Ranked variants of a nanobody against a PqqD family protein

The target is a PqqD family protein from Pseudonocardiaceae, with the sequence: MRVRLEQPLTAEVDAEGRLMLIVPGTGASFRFEAEHTGMWIALRRHGGRLDEASRALARRWDVELSAVREDLGRWVSHLCAIGLAHLD

The starting nanobody, numbered sequentially rather than by an antibody scheme, is: QVQLQESGGGLVQPGGSLRLSCAASGFTFSDYEMSWVRQAPGEGREWVSDISGSDGSTGYADSVKGRFTIARDNVKNTLYLLMDSLKSDDTAVYYCARDGFFGLDLGGFEEHWGQGTQVTVSS

The two are predicted to dock like this:
Amino acid sequence: MRVRLEQPLTAEVDAEGRLMLIVPGTGASFRFEAEHTGMWIALRRHGGRLDEASRALARRWDVELSAVREDLGRWVSHLCAIGLAHLD
Amino acid sequence: QVQLQESGGGLVQPGGSLRLSCAASGFTFSDYEMSWVRQAPGEGREWVSDISGSDGSTGYADSVKGRFTIARDNVKNTLYLLMDSLKSDDTAVYYCARDGFFGLDLGGFEEHWGQGTQVTVSS
Repeated sequence: MRVRLEQPLTAEVDAEGRLMLIVPGTGASFRFEAEHTGMWIALRRHGGRLDEASRALARRWDVELSAVREDLGRWVSHLCAIGLAHLD
Repeated sequence: QVQLQESGGGLVQPGGSLRLSCAASGFTFSDYEMSWVRQAPGEGREWVSDISGSDGSTGYADSVKGRFTIARDNVKNTLYLLMDSLKSDDTAVYYCARDGFFGLDLGGFEEHWGQGTQVTVSS
């Protein structure tokens, strides 16, 4: 499964490492937590492929792959629900 | 102490190219993912690109994909950003950052980045 963006997004990171995704043109913004910055970067690095991003995060964060897969999947479902992304 | 020093910025015409460098010291460079982040006047810090320490995989913001190339030299402890086809929207201070993004579980986000290097693309 691969996450695709509905439109290009600007990703900002604040001093605490928290992620903000911004729709260019409209300026609509969506705030997330620092772990979502890591999830975003992993998805961008792996072409939106959930399995590859999950494995990279599990290795880097030293956590069980099943737990990361569940957390990443939940966040991606949220991105889809708010209209920022879809799954192929 | 973690130290990051950016260089290579300057004034360039639209369509031009620059190569930014970031000299790293005070940590085992090859163990860390590295990022470029930029900040235009009055804006937040936009993530631009990231490169893995382990396998060299790369990620890019949509605004720079196809125009910018991130690279690293783990022997010289140096991070690079090759910028081609520059546009006025690329005008910003560019920071290299030692990765806190994948390191959140290992002690939280690491806010180590340098003083920055100014890139100005003027028409």

All structures and binding effects described here are computed predictions, not experimental measurements.

Trial 1 makes three mutations in the starting nanobody, the initial working design: E to D at position 33 in CDR1, G to F at position 59 in CDR2, and F to Y at position 109 in CDR3. E33 forms a salt bridge with target R45, G59 lies just within reach of target R44 and R45, and F109 rests on target V13. The set is predicted to underperform the working design by a wide margin. No reliable bound structure emerges, and the trial cannot separate the three effects.

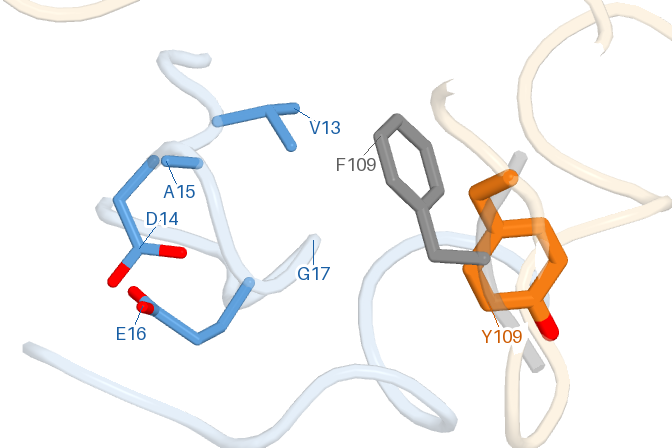
F to Y at position 109 near target V13 through G17, with the old side chain gray, the new one orange and target residues blue. Dashes in these pictures mark polar contacts in a single prediction; the text follows the consensus of the predictions, so the two can differ.

Trial 2 combines G to D at position 59, on the fringe of target R44 and R45, with E to N at position 111, where the CDR3 glutamate grazes target A15. Predicted affinity is sharply down. An aspartate near arginines might seem complementary, but the modelled complex is too uncertain to show any pairing.

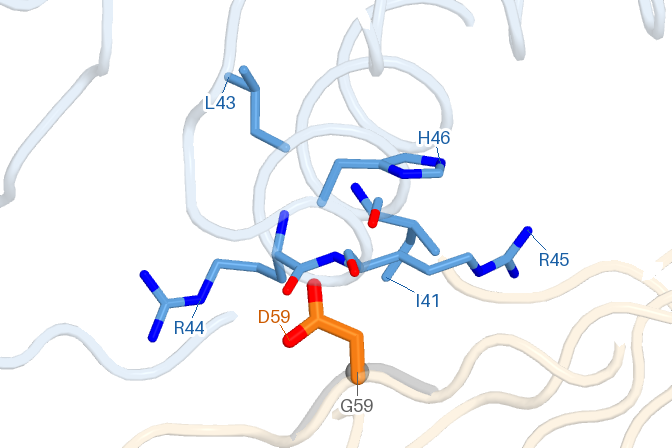
G to D at position 59 near target I41, R44 and R45, with the variant laid onto the earlier pose.

Trial 3 changes D to R at position 31 in CDR1, where the aspartate makes marginal contact with target R60. The tentative prediction is that binding is greatly reduced. The variant cannot be placed with confidence, though repulsion between the new positive charge and target R60 is a plausible cause.

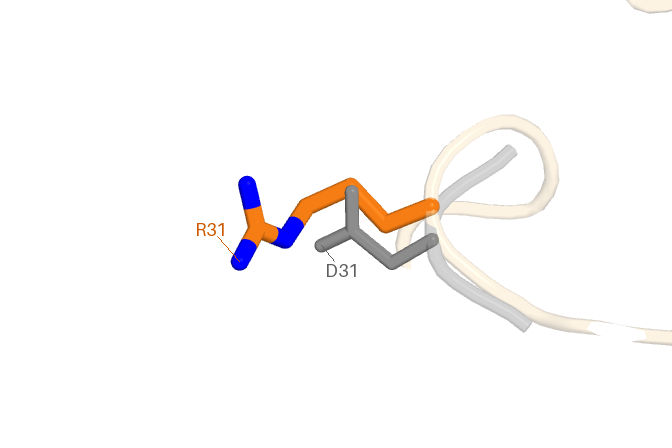
D to R at position 31, with no target residue close enough to draw.

Trial 4 tests G to F at position 59 alone, beside target R44 and R45. The variant is predicted to fall far short of the working design. It has no dependable pose, but this mutation is evidently sufficient for a large loss. Glycine may leave room for the target's arginines that a phenyl ring would take away.

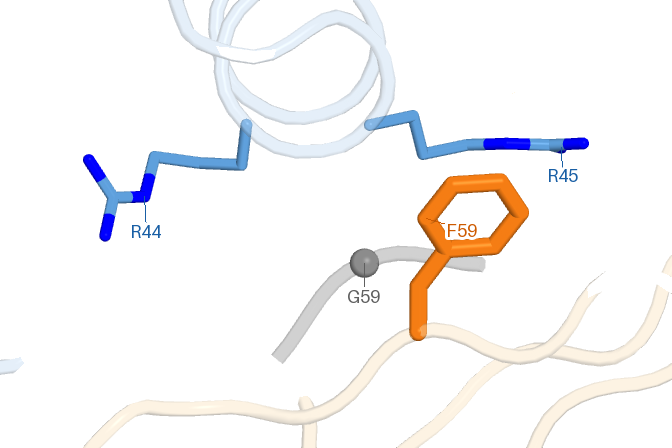
G to F at position 59, with target R44 and R45.

Trial 5 pairs Y to D at position 32 in CDR1 with D to E at position 99 in CDR3. Y32 has no lasting target contact, while D99 forms a salt bridge with target R60. Predicted affinity is up, and both mutations enter the working design. D32 takes over the salt bridge, leaving E99 only grazing target R60. Binder E33, F102 and L104 gain packing against target R60, T37 and W61, respectively, while F101 leaves target T37 and I41, and F102 leaves target A42. Extra negative charge near the arginine may help, although neither mutation is isolated.

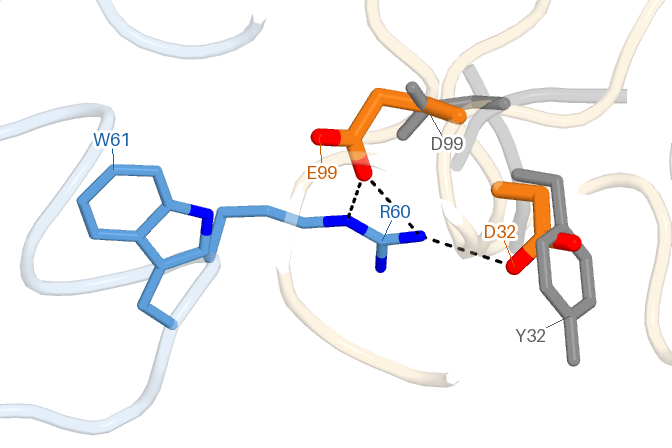
D to E at position 99 and Y to D at position 32, with target R60 and W61.

Trial 6 changes L to V at position 106, a CDR3 site without persistent target contact. Predicted binding is, tentatively, about unchanged, and the working design keeps leucine. Valine does not engage the target either, which probably explains why the smaller side chain matters little.

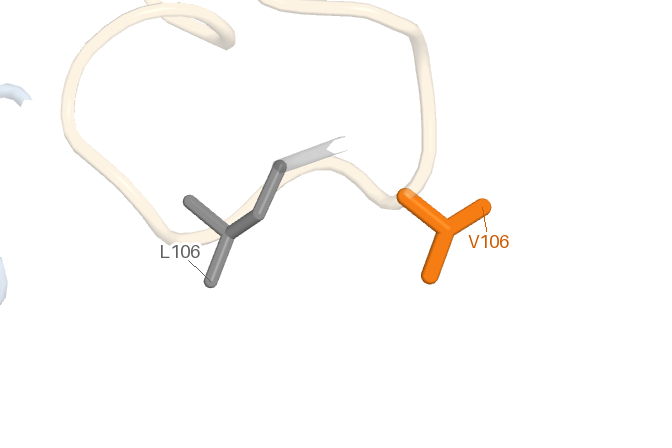
L to V at position 106, with the old binder laid onto the new pose and no target residue close enough to draw.

Trial 7 introduces T to D at position 58 and G to W at position 59, both in CDR2. T58 brushes target R45, and G59 brushes target R44 and R45. The pair is predicted to underperform the working design severely. No trustworthy complex results. Crowding by tryptophan would fit the earlier phenylalanine result, though D58 may also contribute.

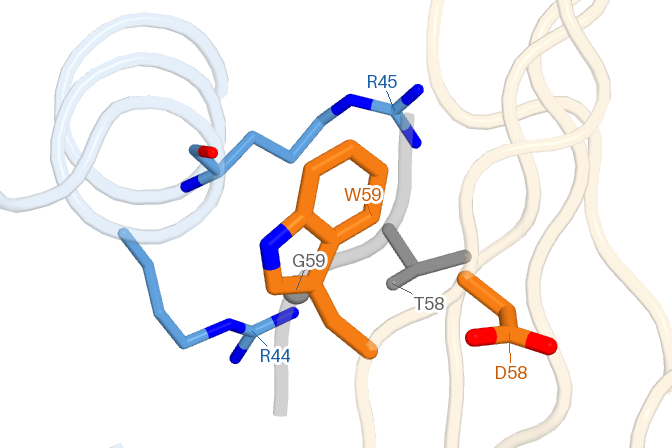
G to W at position 59 and T to D at position 58, with target R44 and R45.

Trial 8 makes the CDR2 mutations D to F at position 50 and S to A at position 57. D50 lies against target I41 and forms a salt bridge with target R45, which S57 both contacts and hydrogen-bonds. Computed affinity is far down. The binding geometry is unresolved, but neither new side chain can accept a hydrogen bond, so the arginine plausibly loses polar partners.

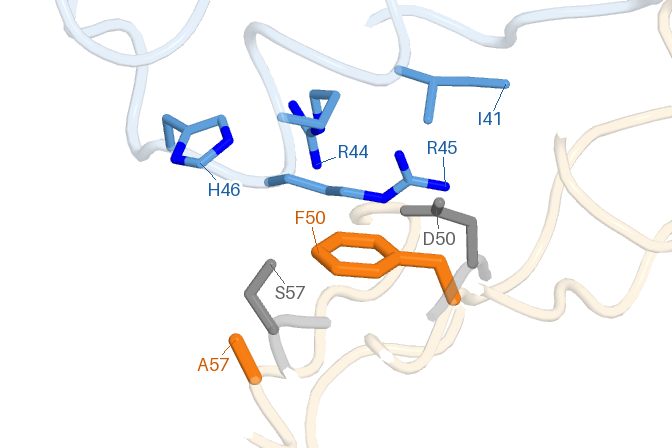
D to F at position 50 and S to A at position 57, with target I41, R44, R45 and H46.

Trial 9 combines S to Q at position 54 in CDR2 with G to W at position 59. S54 lightly contacts target R59, as G59 does target R44 and R45. Binding after these mutations is tentatively predicted to be much weaker. Again the variant has no reliable placement. The tryptophan shared with trial 7 is the likelier cause, while the effect of Q54 remains unknown.

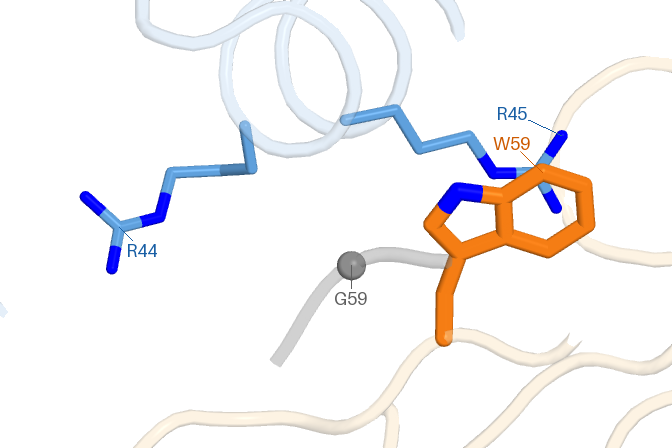
G to W at position 59, with target R44 and R45.

Trial 10 tests E to D at position 33 alone. This CDR1 glutamate forms a salt bridge with target R45 and leans on target R60. The variant is predicted to outperform the working design by a wide margin and replaces it. D33 keeps those contacts and adds a salt bridge with target R60. Shortening the side chain by one methylene apparently places the same charge where both arginines can reach it. This mutation was also in trial 1, where F59 probably masked any benefit.

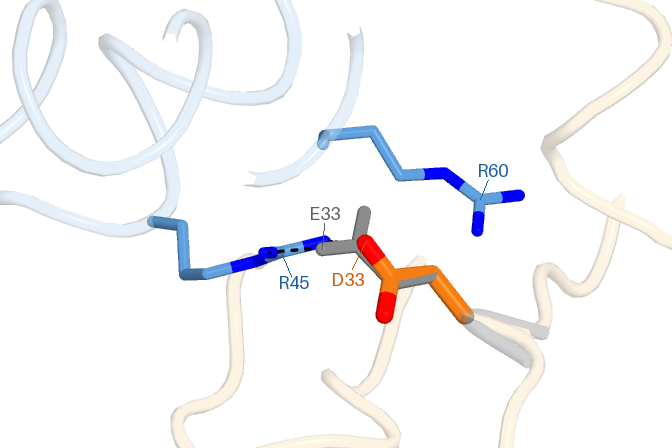
E to D at position 33, with target R45 and R60.

Trial 11 changes I to P at position 51 in CDR2 and G to S at position 100 in CDR3. The old residues make only glancing contact with target R45 and R60, respectively. Predicted affinity drops steeply. There are no dependable contacts to explain this, although proline could distort the backbone next to binder D50.

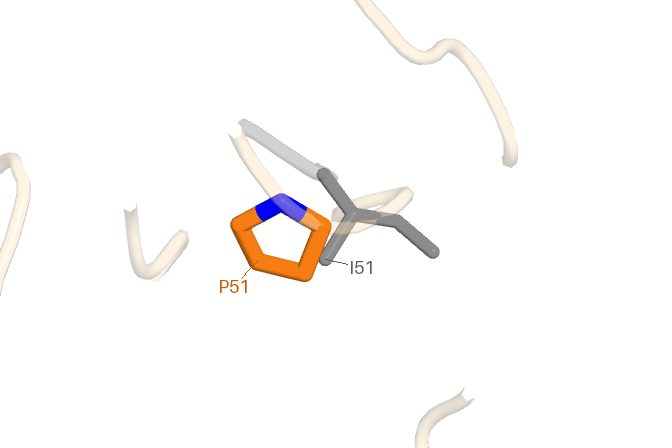
I to P at position 51, with no target residue close enough to draw.

Trial 12 pairs S to L at position 57 with G to W at position 100. S57 rests against target R45, and G100 skims target R60. Modelled binding appears about unchanged, so neither mutation is kept. L57 preserves the packing on target R45, W100 finds no stable contact, and binder L104 loses its packing on target W61. Both mutated sites seem to have room for bulk without profiting from it.

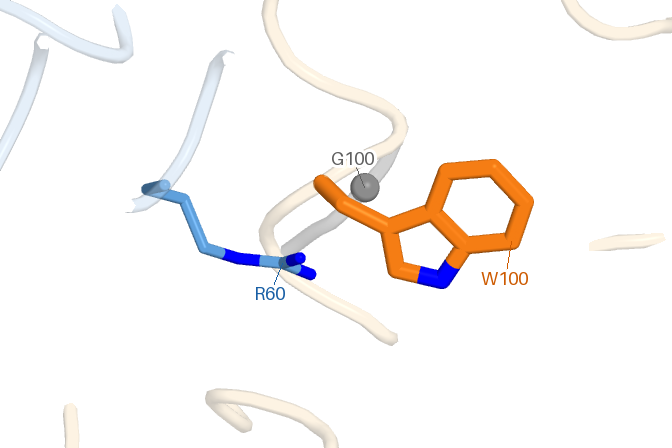
G to W at position 100, with target R60.

Trial 13 introduces D to Y at position 50, E to I at position 99 and F to V at position 101. In the working design, D50 and E99 each now touch target I41 and form a salt bridge with target R45, while F101 in CDR3 has no consistent contact. The set is predicted to perform far below the working design. Y50 and I99 still meet target I41, and Y50 lies against target R45, but their salt bridges are gone. V101 grazes target R60. Binder S52 gains a hydrogen bond and D55 a salt bridge to target R45, while W47, S57 and F102 lose packing on target R44, R45 and I41, respectively. The substitute partners seem unable to make up for the lost acids.

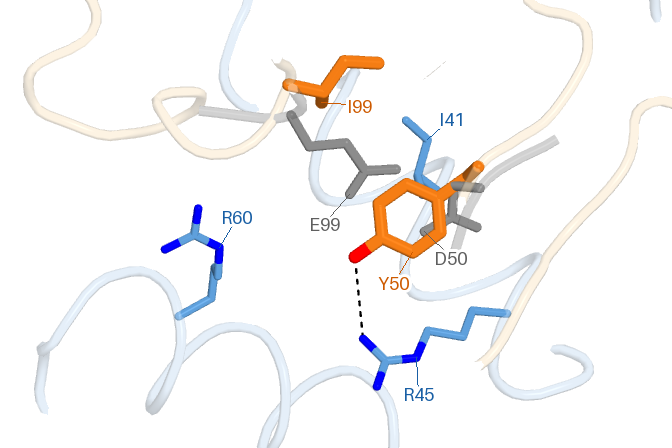
D to Y at position 50 and E to I at position 99, with target I41, R45 and R60.

Trial 14 changes L to Y at position 104 in CDR3, where leucine sits against target W61. Predicted affinity is essentially flat, and leucine stays. Tyrosine gives up that packing and only brushes target E35, suggesting that the leucine contact contributes little.

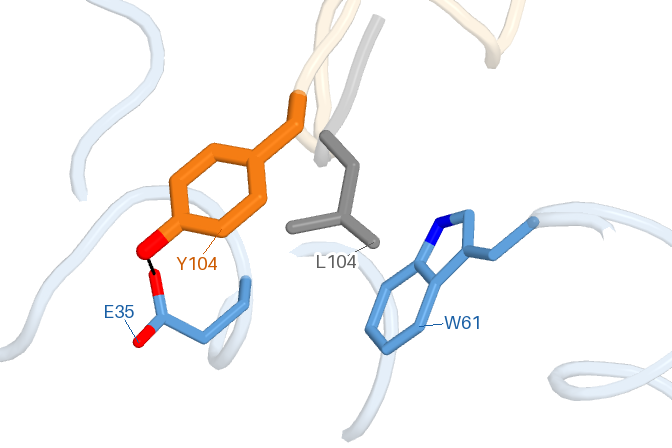
L to Y at position 104, with target E35 and W61.

Trial 15 reverts D to Y at position 32 and adds G to A at position 107 and E to F at position 110, both in CDR3. D32 by now only grazes target R60, and G107 and E110 have no sustained contact. Binding is tentatively predicted to improve, and all three mutations enter the working design. F110 settles on target V13, A107 just reaches target E16, and Y32 has no steady partner. Binder F101 gains packing on target R60, and F109 on target T37 and G38, while E99 leaves target I41 and F102 leaves target V13 and T37. Covering the nonpolar valine with an aromatic ring is a likely benefit, but no variant tests it separately.

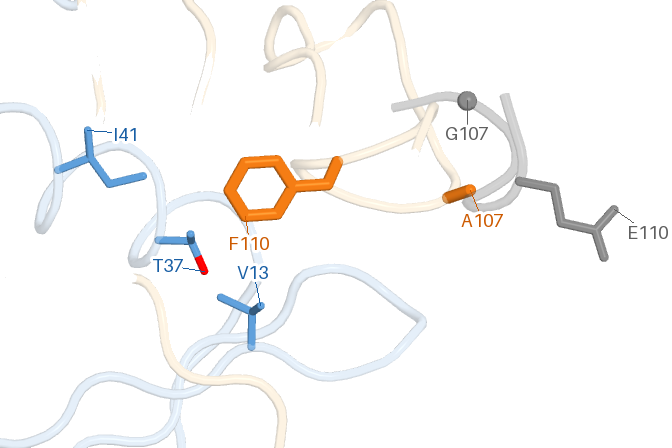
E to F at position 110 and G to A at position 107 near target V13, T37 and I41, with the old binder laid onto the new pose.

Trial 16 combines D to E at position 50, S to Q at position 52 and F to V at position 102. In CDR2, D50 contacts target I41 and pairs with target R45, which S52 scarcely reaches. In CDR3, F102 lies against target E35 and W61. The set is predicted to underperform the working design. E50 keeps the aspartate's contacts, and Q52 packs against and hydrogen-bonds target R45, but V102 only skims target R60 and W61. Binder D33 and E99 lose their salt bridges to target R45, and D33 its packing on target R60. The longer CDR2 side chains may displace the arginine's existing partners, and valine may be too short to cover the tryptophan.

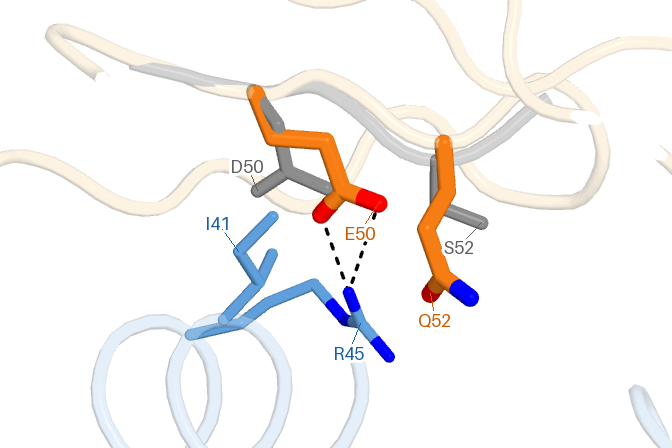
D to E at position 50 and S to Q at position 52, with target I41 and R45.

Trial 17 changes T to Q at position 58, E to D at position 99 and F to I at position 102. T58 is peripheral to target R44 and R45, and F102 rests on target E35 and W61. E99 forms salt bridges with target R45 and R60, plus a backbone hydrogen bond with the latter. Computed affinity is roughly level, and the working design is retained. Q58 stays peripheral, D99 pairs only with target R45, and I102 preserves the phenylalanine's contacts. Binder F101 gains packing on target W61 as D33 loses it on target R60, so gains and losses may cancel.

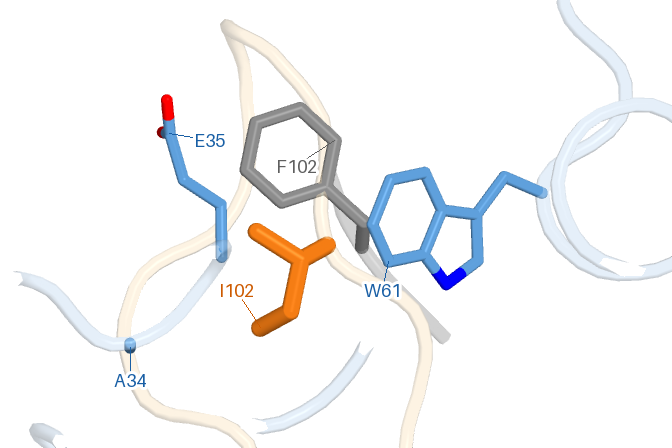
F to I at position 102, with target A34, E35 and W61.

Trial 18 introduces S to D at position 57, G to E at position 59 and F to K at position 102. S57 lies against target R45, G59 borders target R44 and R45, and F102 contacts target E35 and W61. The tentative prediction is greatly reduced binding. E59 packs against target R44 and forms a salt bridge with it, and binder Y60 and F109 gain backbone hydrogen bonds to target R44 and E16, respectively. However, D57 hardly reaches target R45, K102 only grazes target W61, D50 leaves target I41, and binder K65 comes close to the similarly charged target R44. Lost packing and repulsion probably outweigh the new polar contacts.

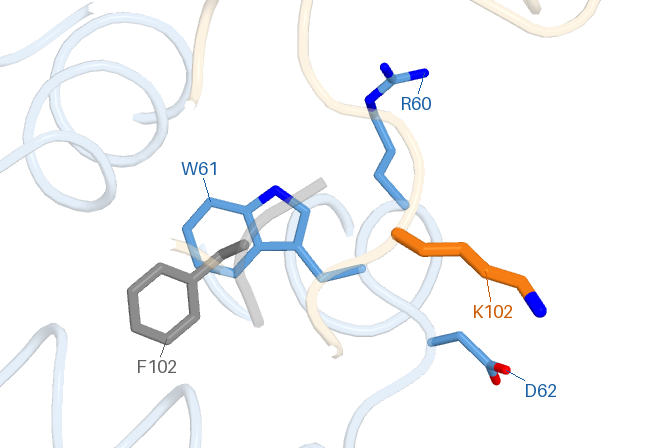
F to K at position 102 near target R60, W61 and D62, with the old binder laid onto the new pose.

The best design overall comes from trial 15. It differs from the start by carrying D33, E99, A107 and F110, has a confidently modelled interface, and is predicted to bind far better. Its sequence is: QVQLQESGGGLVQPGGSLRLSCAASGFTFSDYDMSWVRQAPGEGREWVSDISGSDGSTGYADSVKGRFTIARDNVKNTLYLLMDSLKSDDTAVYYCAREGFFGLDLAGFFEHWGQGTQVTVSS

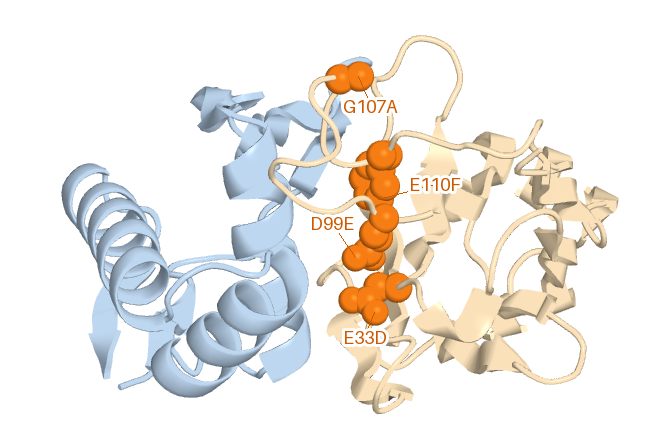
The final complex, with the target pale blue, the binder pale orange and side chains that differ from the start as orange spheres.

The predictions favor a binder that meets target R45 and R60 with well-placed acids. Aspartate at position 33 has the clearest support, alongside aspartate at 50 and glutamate or possibly aspartate at 99. They also favor large nonpolar CDR3 side chains: F110 on target V13, F109 on the helix at target T37, G38 and I41, and phenylalanine or isoleucine at 102 against target W61. The unvaried framework supplies further contacts, with binder R45 and W47 making backbone hydrogen bonds to the target strand at V13 and A11, and binder D62 pairing with target R44.

The substitutions tried at binder positions 104 and 106 make little predicted difference. The predictions disfavor arginine at position 31 and replacement of glycine at 59, where every variant fares far worse. On the less direct evidence of combined mutations, they also disfavor aromatic residues at 50 and a small or charged side chain at 102.